The target was the bacterial small ribosomal subunit protein bS6.

Target sequence: MAKYELMLIVDTSITEEQRSTSIADLKALLEKNEAKITKEDVWGDKKMAYKIGKSDRGFYILFDLEMNGKSIKEMSKVINLDKNIVRYMFTRVDA

Starting nanobody, numbered sequentially along the chain: QVQLVESGGGVVQPGRSLRLSCAASGFTSSNYQVGWYRQAPGKQRELVAYINSEVGMTRYADSVKGRFTISRDNSKNTMYLQMNSLKPEDTAVYYCARWEPLFPEPAYWGQGTQVTVSS

Every structure and every effect described here came from computational prediction, not from measurement.

We begin with Y50F, in the binder's CDR2, a substitution that would probably leave binding about where it was. The binder's Tyr50 had hydrogen-bonded to target Glu5 and rested against target Thr91. Phenylalanine gave up the hydrogen bond but kept the packing, which suggested that the hydroxyl was dispensable as long as the ring stayed. The starting design remained the parent, the best design so far and the basis for the next variant.

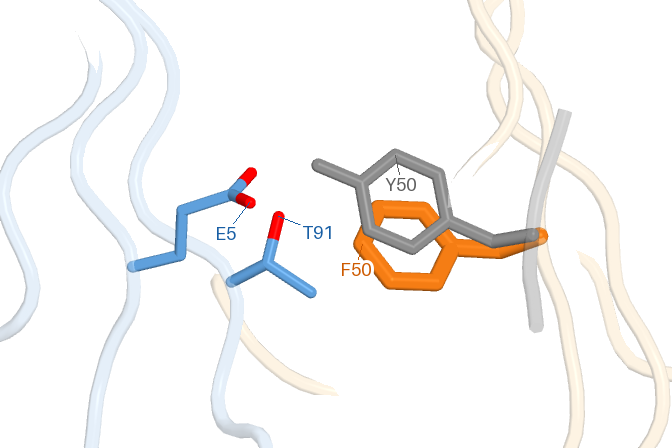
Y50F beside target Glu5 and Thr91, with the old side chain in gray, the new one in orange and target residues in blue. Dashes in these pictures mark polar contacts in a single prediction; the text goes by what most predictions agree on, which may be fewer bonds.

The binder was next altered by Y50R and P104R, and its predicted grip loosened greatly. In the parent, Pro104 of CDR3 nestled against target Tyr4, Ile72, Phe90 and Thr91, while its backbone hydrogen-bonded to that of target Arg92. The variant could not be placed reliably. A long, charged arginine plausibly suited that largely nonpolar patch poorly, but the binder had also lost its ring at position 50.

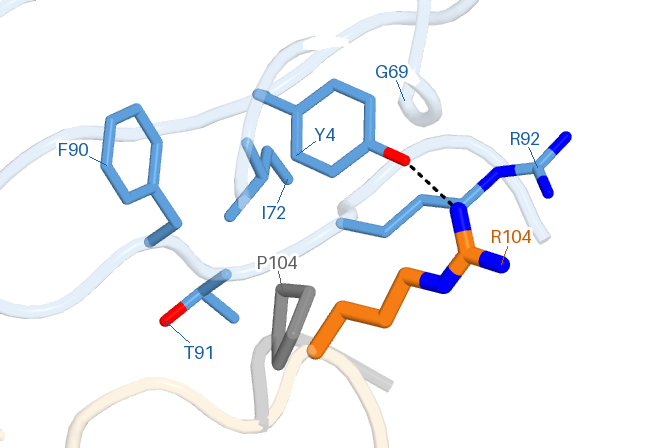
P104R among target Tyr4, Ile72, Phe90, Thr91 and Arg92.

For V55I with R59K, both in CDR2, the computed verdict was strongly detrimental. The binder's Val55 had touched target Met7 and Ile9, and its Arg59 had formed a salt bridge with target Glu5 while lying against Trp43 and Leu62. No trustworthy pose emerged. Both substitutions were conservative on paper, yet isoleucine adds bulk and lysine lacks arginine's flat, multiply hydrogen-bonding tip. Either could have mattered.

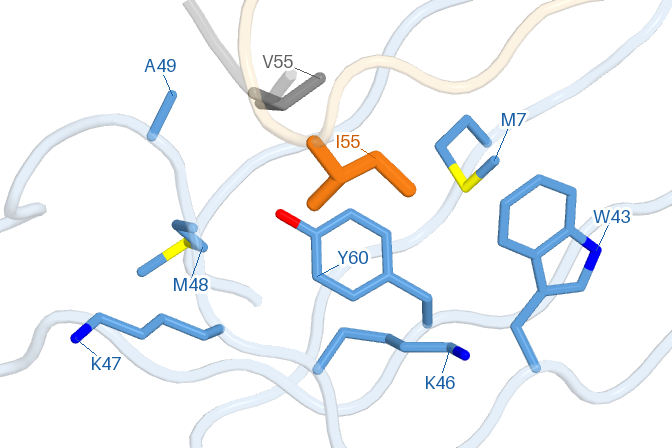
V55I with target Met7, Trp43, Met48 and Tyr60 nearby.

The binder bearing L102Y, in CDR3, was predicted to stick to the target better than the parent. Leu102 had made no consistent contact, whereas tyrosine grazed target Arg87 and Tyr88. Elsewhere, the binder's framework Arg45 gained a hydrogen bond to the backbone of target Ala95, and its Pro104 lost contact with target Thr91. A larger, partly polar ring may have suited this edge of the interface, though such light contact explained little. This variant became the parent.

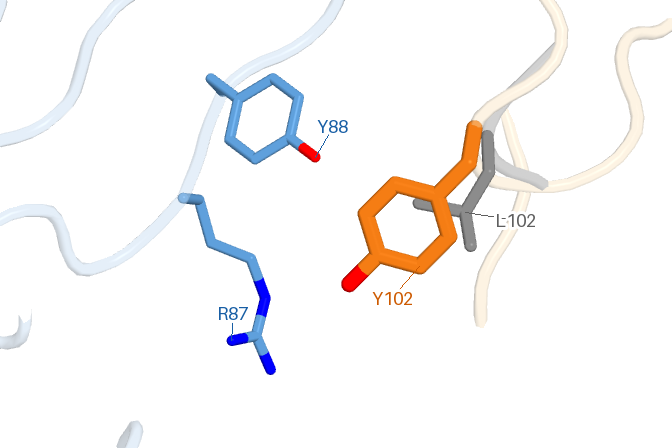
L102Y next to target Arg87 and Tyr88.

Modelled binding after Y50G and T58A was much weaker. The binder's position 58 only brushed target Trp43, as either threonine or alanine, but Gly50 lost both the bond to target Glu5 and the packing on Thr91. Binder Met57 also left target Met7. Since phenylalanine had been tolerated, removing the ring was the likelier cause, although neither substitution was tested alone.

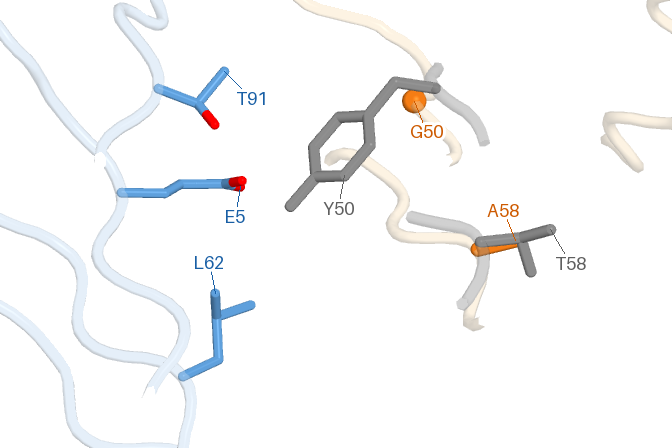
Y50G and T58A with target Glu5, Leu62 and Thr91.

The binder with R59M and P104E fell far short of the parent in predicted binding. Methionine removed the charge that had paired with target Glu5, and glutamate introduced a charge where proline had met target Tyr4, Ile72 and Phe90. Either change could have been costly, and with no dependable pose, the new contacts were unknown.

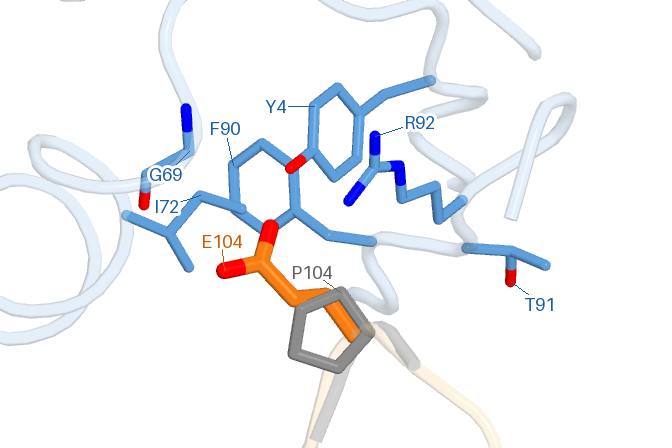
P104E, with the variant laid onto the earlier design's pose, near target Tyr4, Ile72, Phe90 and Arg92.

Making W99N and P104T together in CDR3 would probably compromise binding severely. The binder's Trp99 had leaned on target Thr91, and its Pro104 had occupied the patch around target Phe90. The variant adopted a different pose, with Asn99 just reaching target Arg87 and Met89, and Thr104 lying against target Tyr60. Trading two rings for small polar side chains apparently left the loop unable to hold its original place.

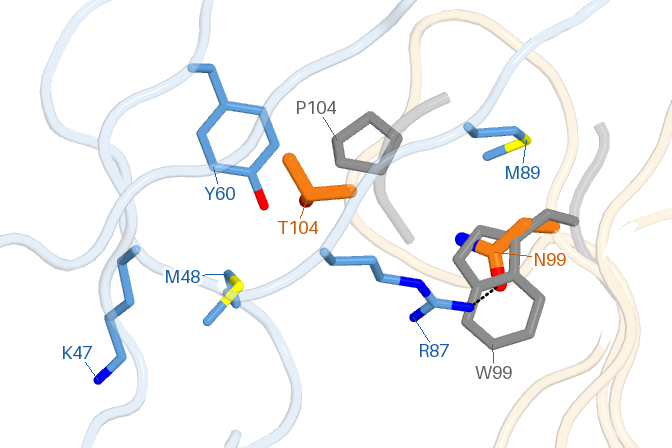
P104T and W99N, with the old binder laid onto the new pose, near target Lys47, Met48, Tyr60, Arg87 and Met89.

The binder's CDR1 was then altered by S29F and N31Q, and the predicted grip tightened. Position 29 made no lasting contact before or after. Asn31 had only skimmed the target's own Tyr50, a loop residue, and the longer glutamine packed against it.

The pose shifted too. Binder Ser53 now touched and hydrogen-bonded to that same tyrosine, and binder Glu54 reached target Met7. In exchange, framework residues Tyr37, Arg45 and Leu47 lost hydrogen bonds to the target backbone at Arg92, Ala95 and Val93, respectively. Closer engagement of the target loop may have outweighed those losses, but neither substitution could be credited alone. Both were carried forward, joining L102Y in the new parent.

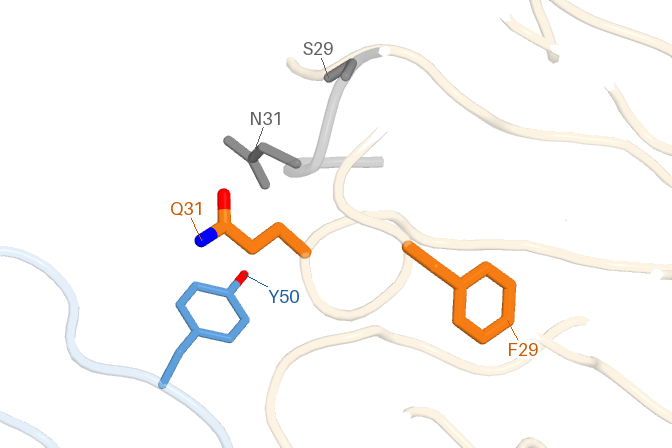
N31Q and S29F, shown with target Tyr50.

For E100L, in CDR3, the computed verdict was heavily unfavorable. Glutamate and leucine alike made only glancing contact with target Met89, so the direct contacts did not explain the result. Farther away, binder Ser53 stopped packing against target Tyr50, and binder Glu54 against target Met7. The glutamate may have helped indirectly, perhaps by supporting the shape of its loop.

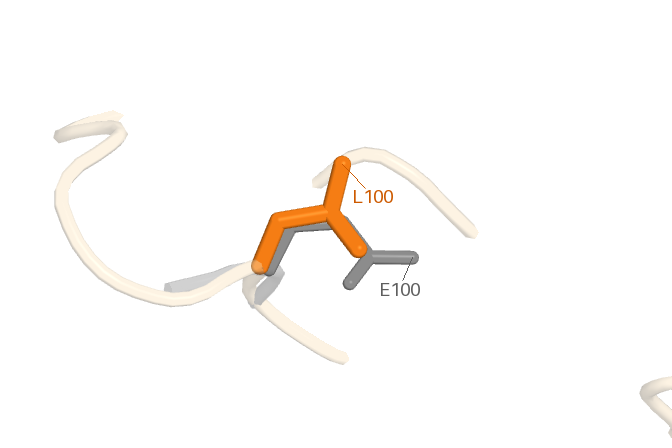
E100L, with no target residue close enough to be drawn.

The binder bearing R59N was expected to hold the target far less well than the parent. In the shifted pose, its Arg59 formed salt bridges with both Glu5 and Asp64 on the target's strands. Asparagine still touched Glu5 and hydrogen-bonded to it, but both salt bridges disappeared, as did the packing of binder Ser53 on target Tyr50 and of binder Val55 on target Met48. A short, neutral amide seemed a poor replacement for a long cation facing two acids.

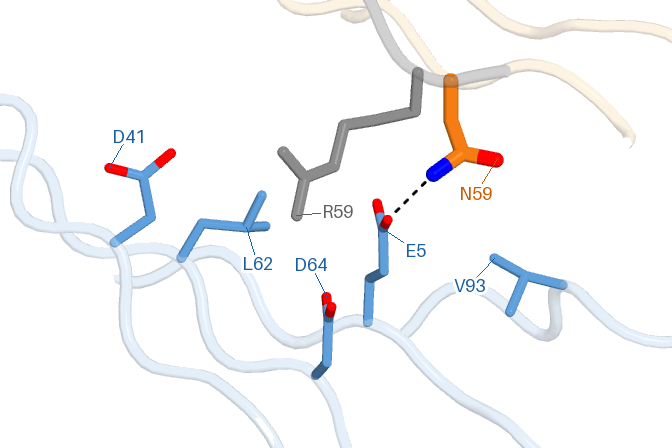
R59N near target Glu5, Asp41, Leu62 and Asp64.

Predicted binding after Y50H and R59Y was far weaker. The binder's His50 kept the hydrogen bond to target Glu5 but lost the packing on Thr91, the reverse of what phenylalanine had done. Its Tyr59 traded the salt bridges for contact with target Val93 and a hydrogen bond to that residue's backbone. The result fitted a need for ring packing at 50 and positive charge at 59, without separating the two.

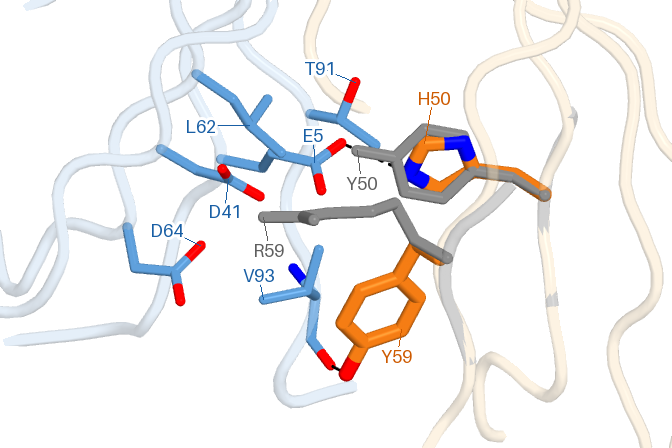
R59Y and Y50H with target Glu5, Asp64, Thr91 and Val93.

The binder with V55F and P104W badly underperformed the parent in the predictions. By now its Val55 sat against target Trp43, Met48 and Tyr60, and its Pro104 against target Tyr4, Ile72, Phe90 and Thr91. No convincing arrangement was found for the variant. Both replacements were hydrophobic but much larger, so crowding at one or both sites was a reasonable guess.

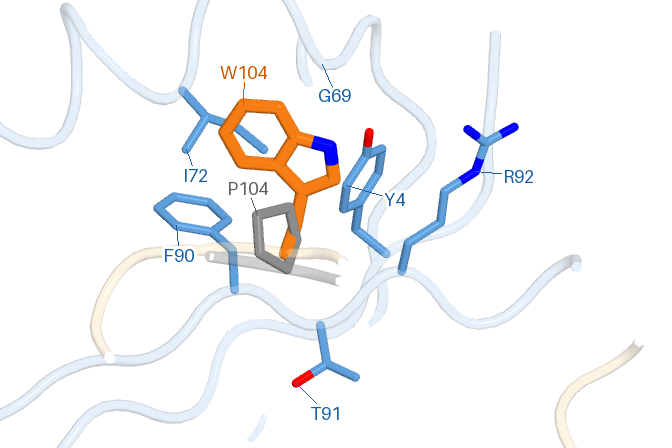
P104W among target Tyr4, Ile72, Phe90, Thr91 and Arg92.

If E54D and P104L were introduced, binding would probably suffer greatly. The parent's Glu54, in CDR2, lay along target Met7, Ile9, Met48 and Tyr60, hydrogen-bonded to target Tyr50 and formed a salt bridge with Arg87. Aspartate offered the same charge with less reach, while leucine at 104 stayed nonpolar but lacked proline's rigidity. The variant's pose was too uncertain to show which mattered.

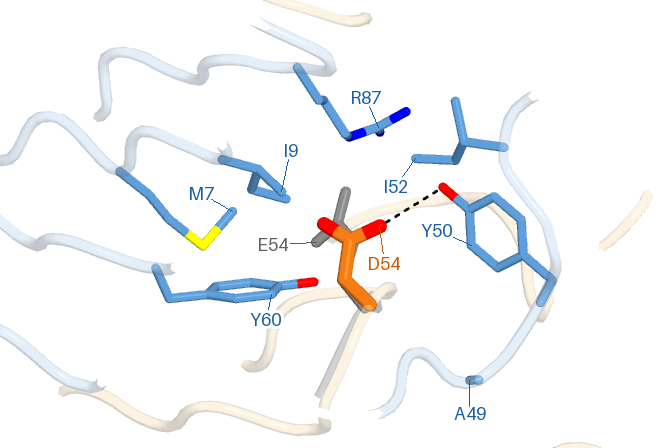
E54D with target Met7, Ile9, Tyr50, Tyr60 and Arg87.

The binder was altered by R59Q alone, and its modelled hold slackened sharply. Glutamine stayed against target Glu5 but could form no salt bridge there or with Asp64. Binder Met57 picked up contact with target Met7, while binder Ser53 lost its packing on target Tyr50. An amide longer than asparagine was thus no rescue, which strengthened the inference that charge mattered here.

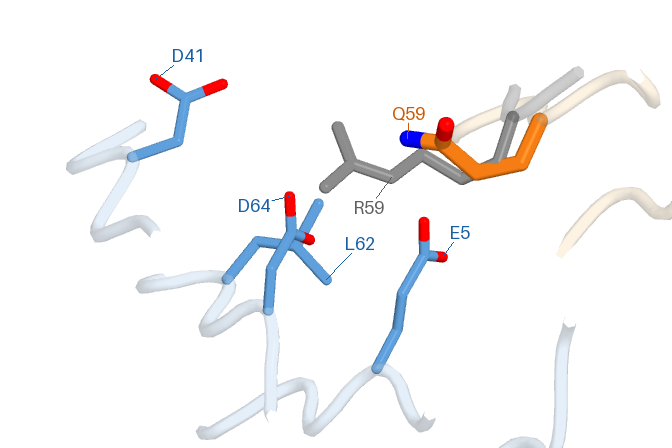
R59Q near target Glu5, Asp41, Leu62 and Asp64.

For Q33L with M57F, the predicted verdict was severely detrimental. The binder's Gln33, in CDR1, had hydrogen-bonded to target Thr91, and its Met57, in CDR2, had rested on target Trp43 and Leu62. A leucine side chain could not supply that bond, and a stiff phenyl ring may have fitted less well than flexible methionine. Without a reliable structure, both explanations stayed open.

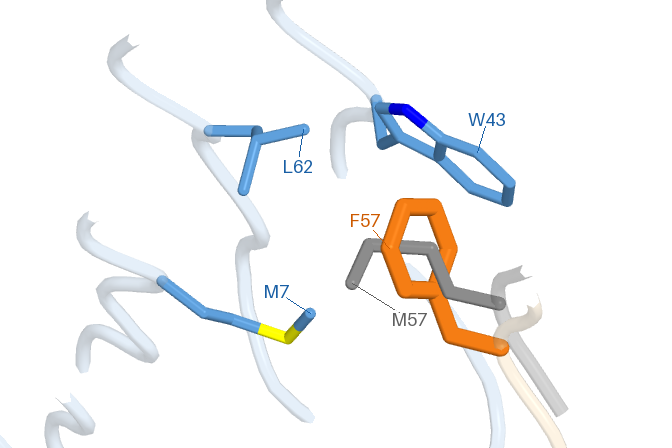
M57F beside target Met7, Trp43 and Leu62.

The binder bearing P104D was predicted to stick much more weakly than the parent. Aspartate kept proline's contacts with target Tyr4, Ile72 and Phe90 and the backbone bond to Arg92, and it even added a hydrogen bond to Tyr4. It lost contact with target Thr91, and binder Glu54 came away from target Met7. With so much preserved, the likely costs were burying a charge against nonpolar side chains and freeing a backbone that proline had restrained. Here, changing position 104 was enough on its own to do the damage.

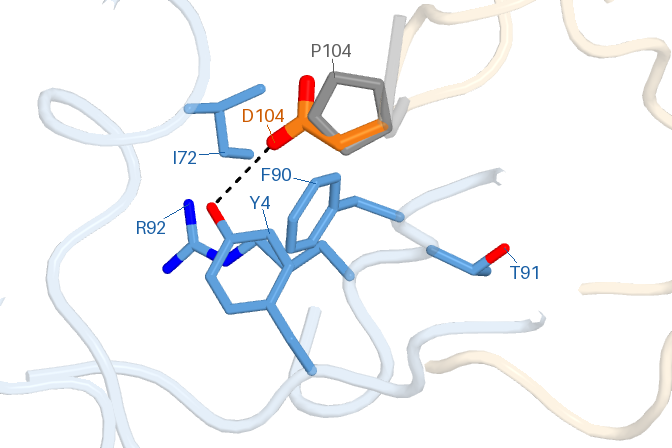
P104D among target Tyr4, Ile72, Phe90, Thr91 and Arg92.

Computed binding after E54Y was weaker. Like glutamate, tyrosine touched target Met7 and Ile9 and kept a backbone hydrogen bond with Ala49, but it lay against target Tyr50, Ile52 and Arg87 instead of Met48 and Tyr60. The salt bridge to Arg87 became a hydrogen bond. Binder Ser53 also let go of target Tyr50, and binder Val55 of target Trp43. The new packing apparently did not repay the lost charge pairing and the disturbed neighbors, and the parent was kept.

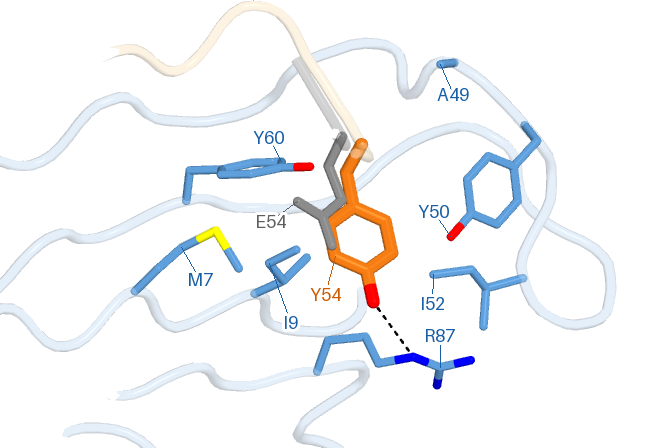
E54Y with target Met7, Ile9, Ala49, Tyr50, Ile52 and Arg87.

The best design overall therefore carried S29F, N31Q and L102Y. It ranked far above the start in predicted binding, and its interface was modelled with confidence.

Its sequence was: QVQLVESGGGVVQPGRSLRLSCAASGFTFSQYQVGWYRQAPGKQRELVAYINSEVGMTRYADSVKGRFTISRDNSKNTMYLQMNSLKPEDTAVYYCARWEPYFPEPAYWGQGTQVTVSS

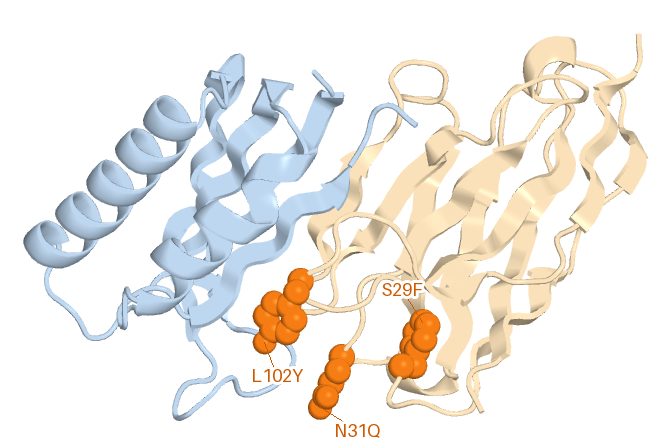
The whole final complex, with the target in pale blue, the binder in pale orange and the side chains that differ from the start as orange spheres.

So what did this target want from a binder? The predictions favored arginine at binder position 59, facing target Glu5 and Asp64, and a compact, rigid proline at 104, against target Tyr4, Ile72 and Phe90. They preferred glutamate at 54, paired with target Arg87, and glutamate over leucine at 100, for reasons the contacts left unclear. Each of those preferences was supported by a single substitution. At binder position 50, a six-membered aromatic ring on target Thr91 appeared to matter more than the hydroxyl.

Around that core, the predictions favored tyrosine at 102 and the pairing of Phe29 with Gln31, which came with closer contact to the target's Tyr50. The binder's hydrogen-bonding Gln33, its modestly sized hydrophobic Val55 and Met57, and its aromatic Trp99 also looked worth keeping, though each was changed only alongside another residue.

The things to avoid, by these predictions, were a neutral side chain opposite the target's acidic pair, a charge in the nonpolar patch around its Phe90 and, more tentatively, extra bulk where the binder's small hydrophobic residues already fitted.